Fitting a nanobody to an AIG2-like family protein

This site on an AIG2-like family protein from Pseudomonadota posed a mixed chemical problem. Tryptophan and methionine lay beside glutamine, arginine and accessible strand backbone, so a binder had to cover greasy surface while supplying partners for polar groups.

Target: MTSETFLYFAYGSNMSAPRLLAADRTPSAQWMGAARVAGYRLVFDKVGRDGSGKADCERTGAPTDVVHGALFRIALGDRPALDRAEGLGNGYDAFEIGVDTDSGVASALTYLATRKDAALRPFTWYMHHVLHGARQCGLPSAYIAAIERVTAVRDLDAVRETHELSIYSKR

Starting nanobody: QVQLQESGGGLVQPGGSLRLSCAASGSTSSILSTGWYRQAPGKQRELVAAIARSGSTNYADSVKGRFTISRDNAKNTVYLQMNSLKPEDTAVYYCTAGTPSADGFYWGQGTQVTVSS

The predicted pose of the binder on its target:
């Protein structure tokens, strides 16, 4: 129980609490429900290290564009692991943004895409994480339906896919 | 500042039930979420269940269908009903609450749940 923490806004695969709370990520994370940012849209064009598309909270400036996500409070000591898991400097950079919460506006850390390729598609296991988190947060049904319609491709590395999805098969 | 008091832990046989309670006091109007995390010896702390201010719930996959989180706003109390308990549910269960403020990360002292024959 550290005294020093930060807020983190996740809009992609880290919305999945089982993924984010893993020992090699941020085991200190406390799920705080949904939050959202206006002036952004969700696309899946961030260049991933595995050659797939990852979530991009893309600034549009349009007030009707909204990205929904999960808000977490995380111990500062887990920040280096979070940066590594997000691949800081490898197509994402860290930013503080204002997010709308159910009890007012708060400043939160997030990772915004810096390398994009519209031709990329996310892997189906990646979208599984995104949808798991979106459903856990109770994000709007139309928003979830839009995510469900994203074209995803199967990862030809079956070992990676099995590893990624193993967190949901616990007995 | 928020204070959390857990109760309801204990020893139970496999297949049994327990109900945990977490009463919040202090500056409770800014709470965005209240929930339960657990830690077994030698293991990392994990989310069990949480309920957001909106009423949305988040459950660990290992407890879905067996555990139910609920909230009584008049009493500032969150409950975790734990059914069909298994030995692997044995852990210290911590009530937690999150607020958006800089110091908004609160834990109770923990309550032991032991599931064994």
């Amino acid at each position: 129980m550290t005294s020093e923490t930060f807020l983190y806004f996740a809009y992609g695969s880290n919305m999945s609490a089982p993924r984010l709370l893993a020992a090699d990520r941020t085991p200190s994370a406390q799920w705080m429900g949904a939050a959202r940012v206006a002036g952004y849209r969700l696309v899946f064009d961030k260049v991933g290290r595995d050659g797939s598309g990852k979530a991009d909270c893309e600034r549009t400036g349009a007030p009707t564009d909204v990205v929904h996500g999960a808000l977490f409070r995380i111990a500062l000591g887990d920040r280096p692991a979070l940066d590594r898991a997000e691949g800081l400097g490898n197509g994402y950079d860290a930013f503080e943004i204002g997010v709308d919460t159910d009890s007012g506006v708060a400043s939160a850390l997030t990772y915004l895409a810096t390398r994009k390729d519209a031709a990329l598609r996310p892997f189906t296991w990646y979208m599984h994480h995104v949808l798991h988190g979106a459903r856990q947060c109770g994000l709007p049904s139309a928003y979830i339906a839009a995510i469900e319609r994203v074209t995803a491709v199967r990862d030809l590395d079956a070992v990676r896919e099995t590893h990624e999805l193993s967190i949901y098969s616990k007995r | 500042q928020v204070q959390l008091q857990e109760s309801g832990g204990g020893l139970v046989q496999p297949g049994g039930s327990l109900r945990l309670s977490c009463a919040a006091s202090g500056s409770t109007s800014s709470i965005l979420s209240t929930g339960w995390y657990r830690q077994a010896p030698g293991k990392q702390r994990e989310l069990v269940a949480a309920i957001a201010r909106s009423g949305s719930t988040n459950y660990a996959d290992s407890v879905k269908g067996r555990f139910t989180i609920s909230r009584d706003n008049a009493k500032n109390t969150v409950y975790l009903q734990m059914n069909s308990l298994k030995p692997e549910d044995t852990a210290v269960y911590y009530c937690t609450a999150g607020t958006p403020s800089a110091d908004g990360f609160y834990w109770g002292q923990g309550t032991q749940v032991t599931v064994s024959s």

All structures and outcomes here were computed, not measured, and real binding may differ. Numbering is sequential along each chain, with no antibody scheme, and residues are the binder's unless marked as the target's.

At the start, CDR1 residues L32 and S33 lay against target M32, CDR2 residues A50, A52 and N58 gathered around target W31, and the CDR3 backbone hydrogen-bonded to target R73.

1. With R53→N/G98→M/P100→V/A102→W, the binder was predicted to hold the target far less firmly than the start did. R53 had rested on target D102, while the backbones of P100 and A102 had bonded to target R73. The mutant could not be placed reliably, so crowding from the larger CDR3 side chains was only a guess.

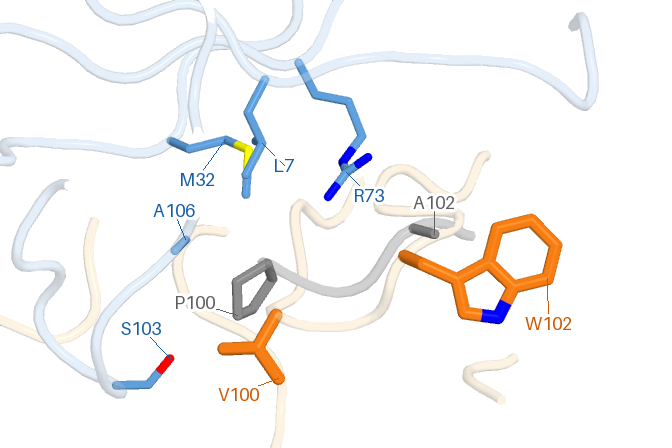
P100→V and A102→W are laid onto the earlier pose near target M32, R73 and S103, with old side chains gray, new ones orange and target residues blue. The close-ups each come from a single predicted structure, whose polar contacts are dashed; a bond that most other predictions lack is treated as absent in the text.

2. A50→Y/S56→W rendered the binder far less potent at binding than the start, as modelled. In CDR2, A50 had sat against target W31, and S56 had grazed target W31, C137 and G138. No dependable pose emerged. Two new rings may have been too much for that space.

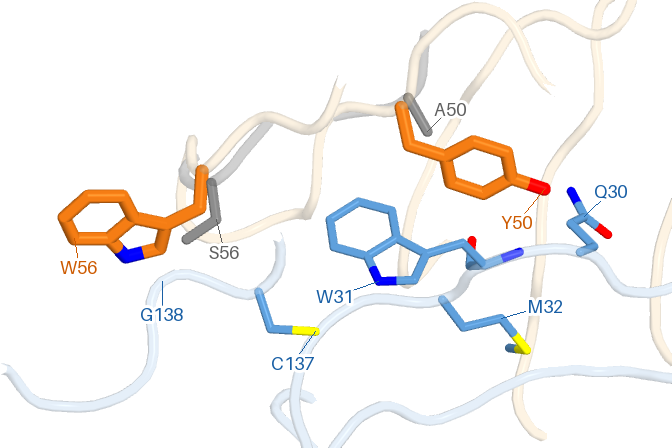
A50→Y and S56→W are overlaid on the earlier pose beside target W31, C137 and G138.

3. In the prediction, P100→L/Y106→H appeared to boost binding over the start. Proline had offered a backbone hydrogen bond to target R73, whereas leucine reached target S103 and A106. F105 also gained target I74 and A75, and R53 bonded to target S103. Position 106 made no lasting contact either way, so leucine's nonpolar reach seemed the likelier cause, though it was not isolated. Both CDR3 swaps were carried forward.

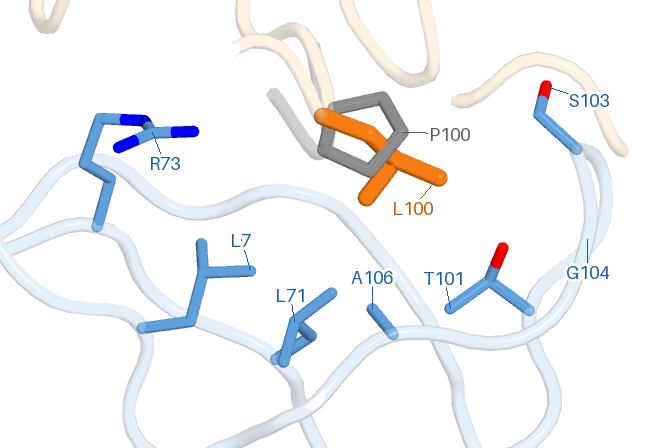
P100→L is shown with target R73, S103 and A106.

4. Relative to the best design so far, A52→M/H106→Y made a far poorer predicted binder. Methionine kept alanine's contact with target W31 and added target G33, while the restored tyrosine only brushed target Q30. However, L32 left target T101 and D102, and R53 also left target D102, losses that may have outweighed the gain.

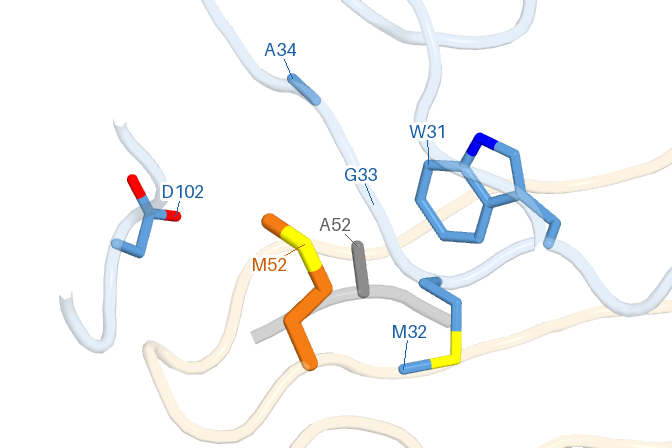
A52→M is shown with target W31, G33 and D102.

5. S33→D/N58→D/G98→E/D103→S was likely a large setback, going by the prediction. S33 had bonded to the backbone of target W31, N58 had touched target W31 and Q136, and G98 had skimmed target Q30 and M32. No trustworthy pose remained. Putting three carboxylates against this uncharged patch plausibly cost too much in lost hydration.

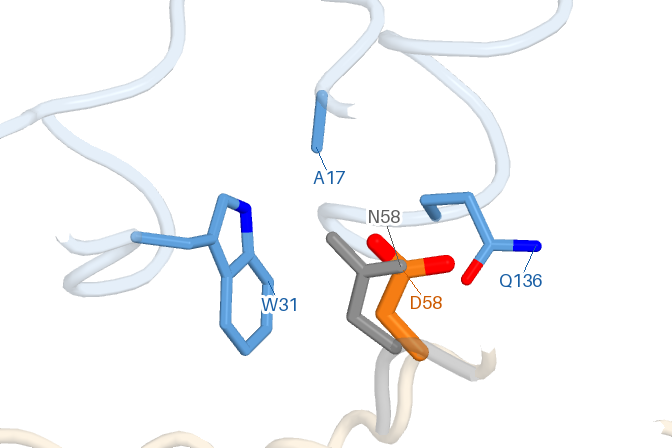
N58→D is superimposed on the earlier pose near target A17, W31 and Q136.

6. With S54→Y/S56→V/S101→Q, the modelled binder held the target much less firmly than the best design so far. Tyrosine settled on target D102, and position 101 kept its backbone bond to target R73. Valine, having no hydroxyl, lost serine's hydrogen bond to the backbone of target C137. L32 and L100 also slipped off target T101 and S103, respectively.

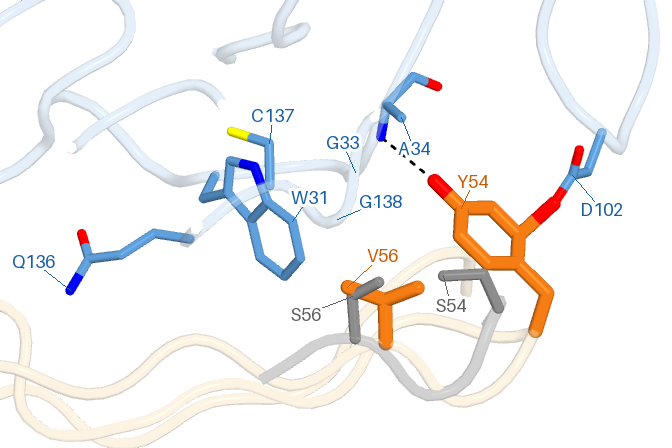
S54→Y and S56→V appear with target W31, D102 and C137.

7. I31→L/L32→R/N58→I/F105→L was expected to leave the binder far less potent than the best design so far. In CDR1, arginine bonded to target T101 but gave up leucine's packing with target D102 and S103. In CDR3, L105 missed target S28 and I74, which the broader ring had covered. Isoleucine at 58 added target C137, but the lost coverage may have mattered more.

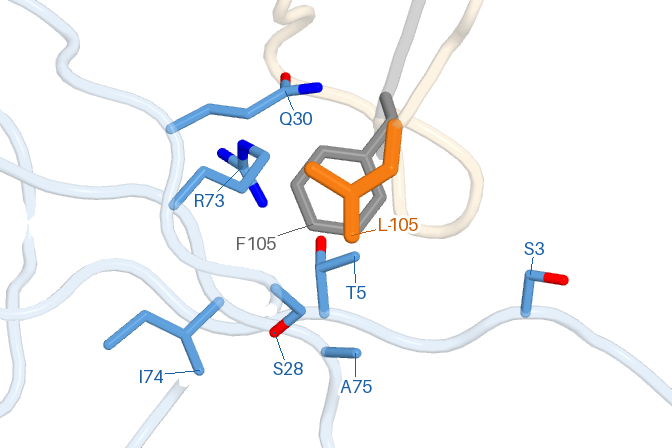
F105→L appears with target S28, Q30, R73 and I74.

8. As computed, A52→M/A97→G/S101→R/H106→Y appeared to strengthen binding over the best design so far. M52 spanned target W31, M32 and G33, where alanine had met only the tryptophan. The backbone bond from position 97 to target Q30 gave way to one from Y106. The framework joined in, with Y37 against target L21, and Q44 and R45 bonding to the backbones of target P18 and P27. Mutant 4 had shared two of these swaps, so A97→G, S101→R or both made the difference, perhaps by letting the binder reseat. All four were kept.

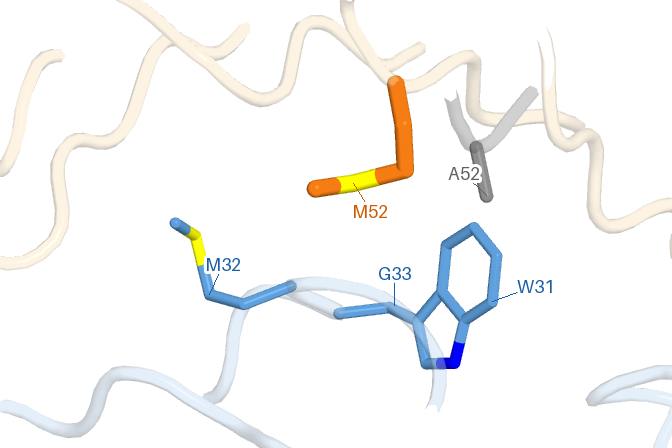
A52→M is drawn beside target W31, M32 and G33.

9. Against the best design so far, L100→I/R101→Y/A102→G/F105→Y made a much poorer binder in the prediction. These CDR3 positions had engaged target T5, R73 and their surroundings. The mutant took a different pose, with I100 on target R36 and Y105 on target T64. The contacts did not reveal which swap caused the move.

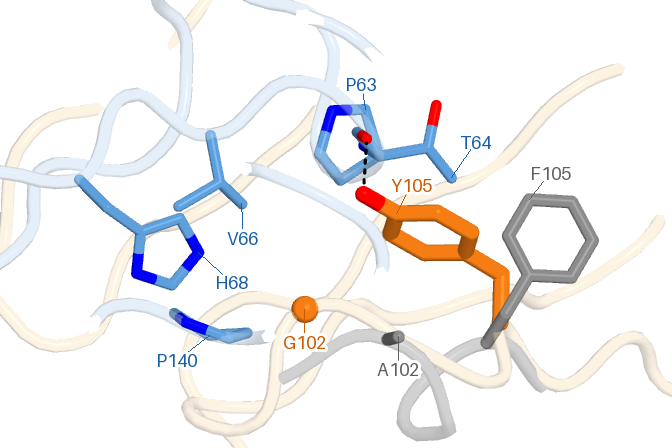
F105→Y and A102→G are shown near target T64, H68 and P140, with the old binder laid onto the new pose.

10. T34→M/Y59→K/A102→G was a predicted improvement on the best design so far. Position 34 stayed clear of the target, and position 59 still only grazed target Q136. The backbone bond at 102 moved from target T5 to target R73, which lost its bond to R101. L32 regained target M32, and F105 regained target A75. Glycine's flexibility may have helped CDR3 settle, but it was not tested alone. All three swaps were carried forward.

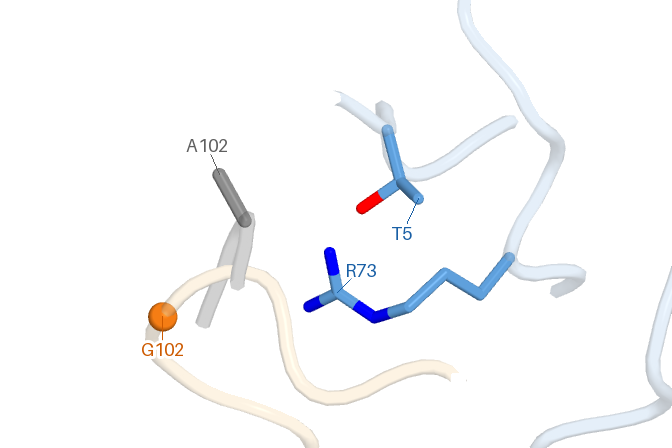
A102→G is drawn with target T5 and R73.

11. With R101→L/G102→M/D103→N, the binder was expected to grip less firmly than the best design so far. Leucine could not reproduce arginine's hydrogen bond to the backbone of target V105, though its own backbone bonded to target R73. M102 lost glycine's bond to that residue, and position 103 remained peripheral. L100 also came away from target S103 and A106, suggesting a shifted loop.

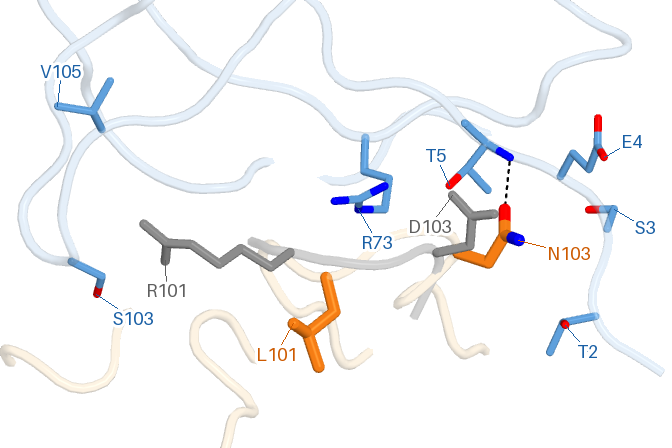
R101→L and D103→N are shown with target T5, R73 and V105.

12. A50→W/N58→L/R101→H/F105→V left the modelled binder far less potent than the best design so far. Tryptophan reached beyond target W31 to target L21, Q30 and F72, but Y37 lost its hold on target L21 and W31. H101 lost the bond to target V105, and valine retained only target Q30 and R73 from phenylalanine's wide footprint. A ring could fit at 50, then, though possibly at its neighbours' expense.

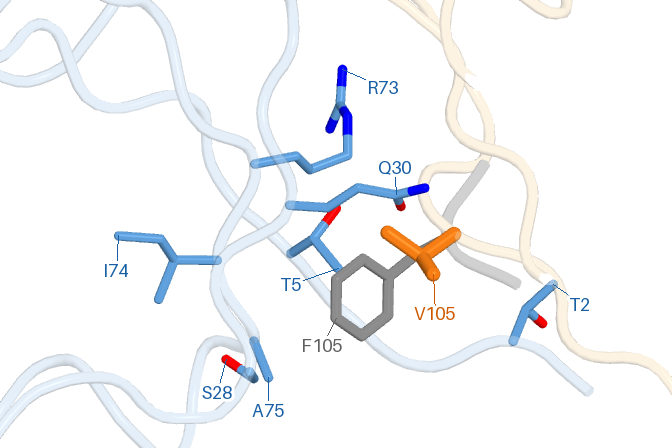
F105→V is shown among target T5, Q30, R73 and I74.

13. In the calculation, S56→Y/K59→L/G102→E/D103→S appeared to compromise binding severely compared with the best design so far. G102 had bonded through its backbone to target R73, while the other three had made only glancing contacts. Glutamate near an arginine might look attractive, but no reliable pose emerged to support a salt bridge or explain the loss.

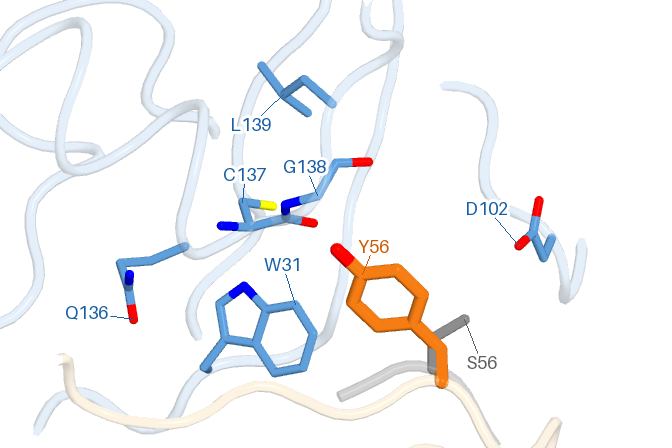
S56→Y is laid onto the earlier pose near target W31, D102 and C137.

14. Relative to the best design so far, S33→K/Y106→D made a far weaker predicted binder. S33 had nestled against target M32 and bonded to the backbone of target W31, while Y106's backbone had bonded to target Q30. The mutant had no settled pose. Together with mutant 5, this hinted that position 33 disliked either charge, although both carried other swaps.

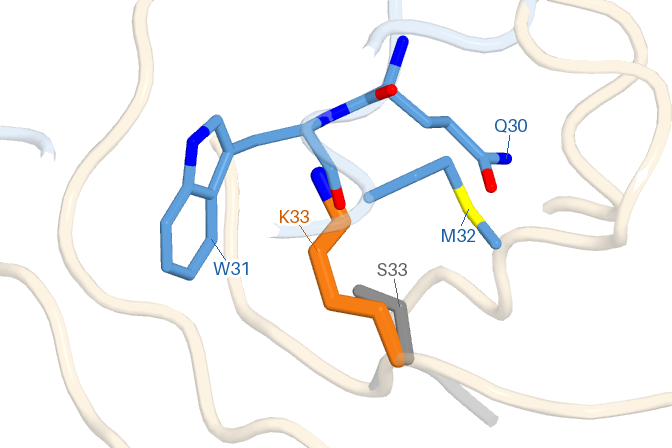
S33→K is overlaid on the earlier pose beside target Q30, W31 and M32.

15. S56→T/N58→H/D103→T/G104→L was computed to be a major setback from the best design so far. T56 packed against target W31, H58 added a hydrogen bond to target Q136, and T103 went from light contact to backbone bonding with target T5. These gains did not explain the result. The cost may have lain in the framework, where Y37 traded away target L21 and W31, and Q44 shifted from target A22 to target A23.

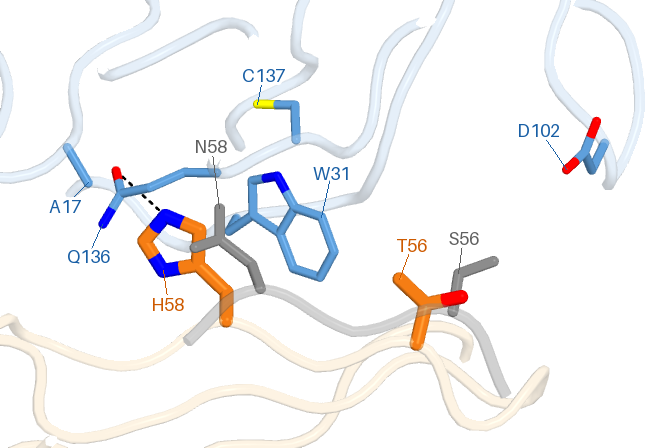
S56→T and N58→H appear beside target W31, Q136 and C137.

16. With M52→V/L100→Q/F105→A, the predicted hold was far weaker than in the best design so far. M52 had covered target W31 through G33, L100 had met target S103 and A106, and F105 had spread around target Q30 and R73. No convincing pose survived. Shrinking two hydrophobic side chains and making the third polar probably removed too much packing.

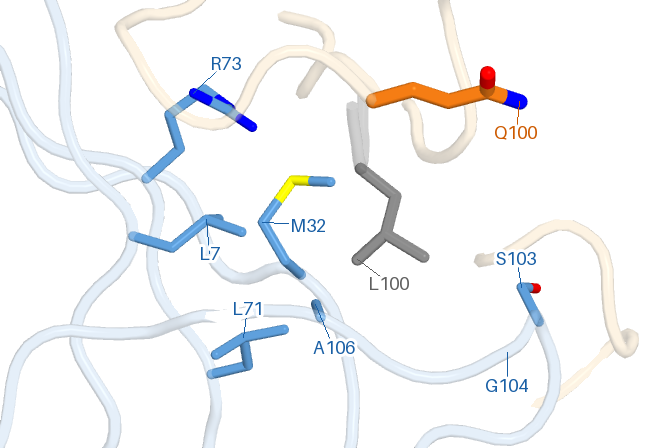
L100→Q is superimposed on the earlier pose near target R73, S103 and A106.

17. S56→V/G97→L/G102→V was predicted to render the binder much less potent than the best design so far. V56 met target G138 and L97's backbone bonded to target Q30, but V102 lost glycine's bond to target R73. S33 also switched its hydrogen bond from target W31 to target M32. Replacing two glycines may have restricted the shapes open to CDR3.

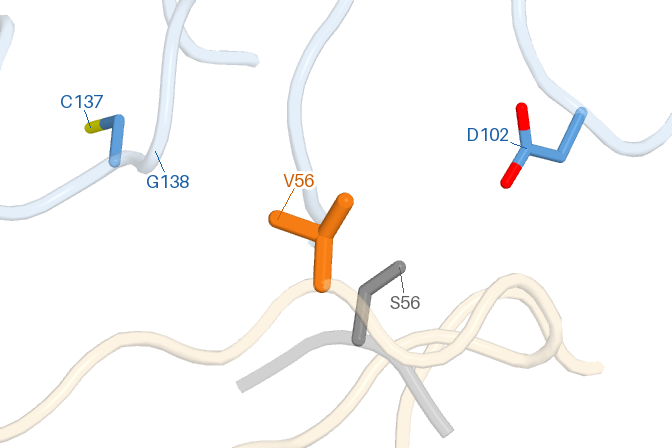
S56→V is drawn with target D102, C137 and G138.

The best design overall was mutant 10, with a confidently modelled interface and far better predicted binding than the start. It carried T34→M/A52→M/Y59→K/A97→G/P100→L/S101→R/A102→G, position 106 having returned to tyrosine.

Final nanobody: QVQLQESGGGLVQPGGSLRLSCAASGSTSSILSMGWYRQAPGKQRELVAAIMRSGSTNKADSVKGRFTISRDNAKNTVYLQMNSLKPEDTAVYYCTGGTLRGDGFYWGQGTQVTVSS

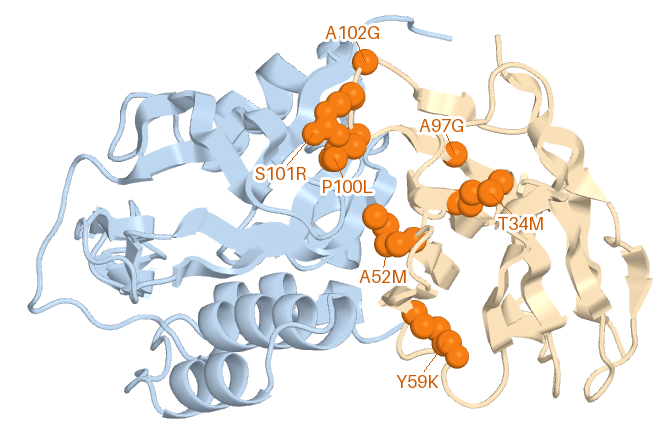
The whole final complex shows the target in pale blue and the binder in pale orange, with side chains that differ from the start as orange spheres.

Because swaps always came in groups, the preferences at each position remain inferences. The predictions favored three hydrophobic supports: methionine at 52 along target W31 through G33, leucine at 100 against target S103 and A106, and phenylalanine at 105 across target Q30, R73 and their neighbours. Around target W31 and M32, they favored keeping leucine at 32, a small hydroxyl at 33, alanine at 50 and a neutral amide at 58.

For the polar groups, they favored CDR3 backbone bonds from 99, 100 and 102 to target R73 and from 106 to target Q30, with glycines at 97 and 102 and arginine at 101 reaching target V105. Framework residues Y37, Q44 and R45 completed the interface. The predictions went against mutants that put charge at 33, enlarged S56, replaced F105 or added bulk at 102, and against new contacts that came at the price of established ones.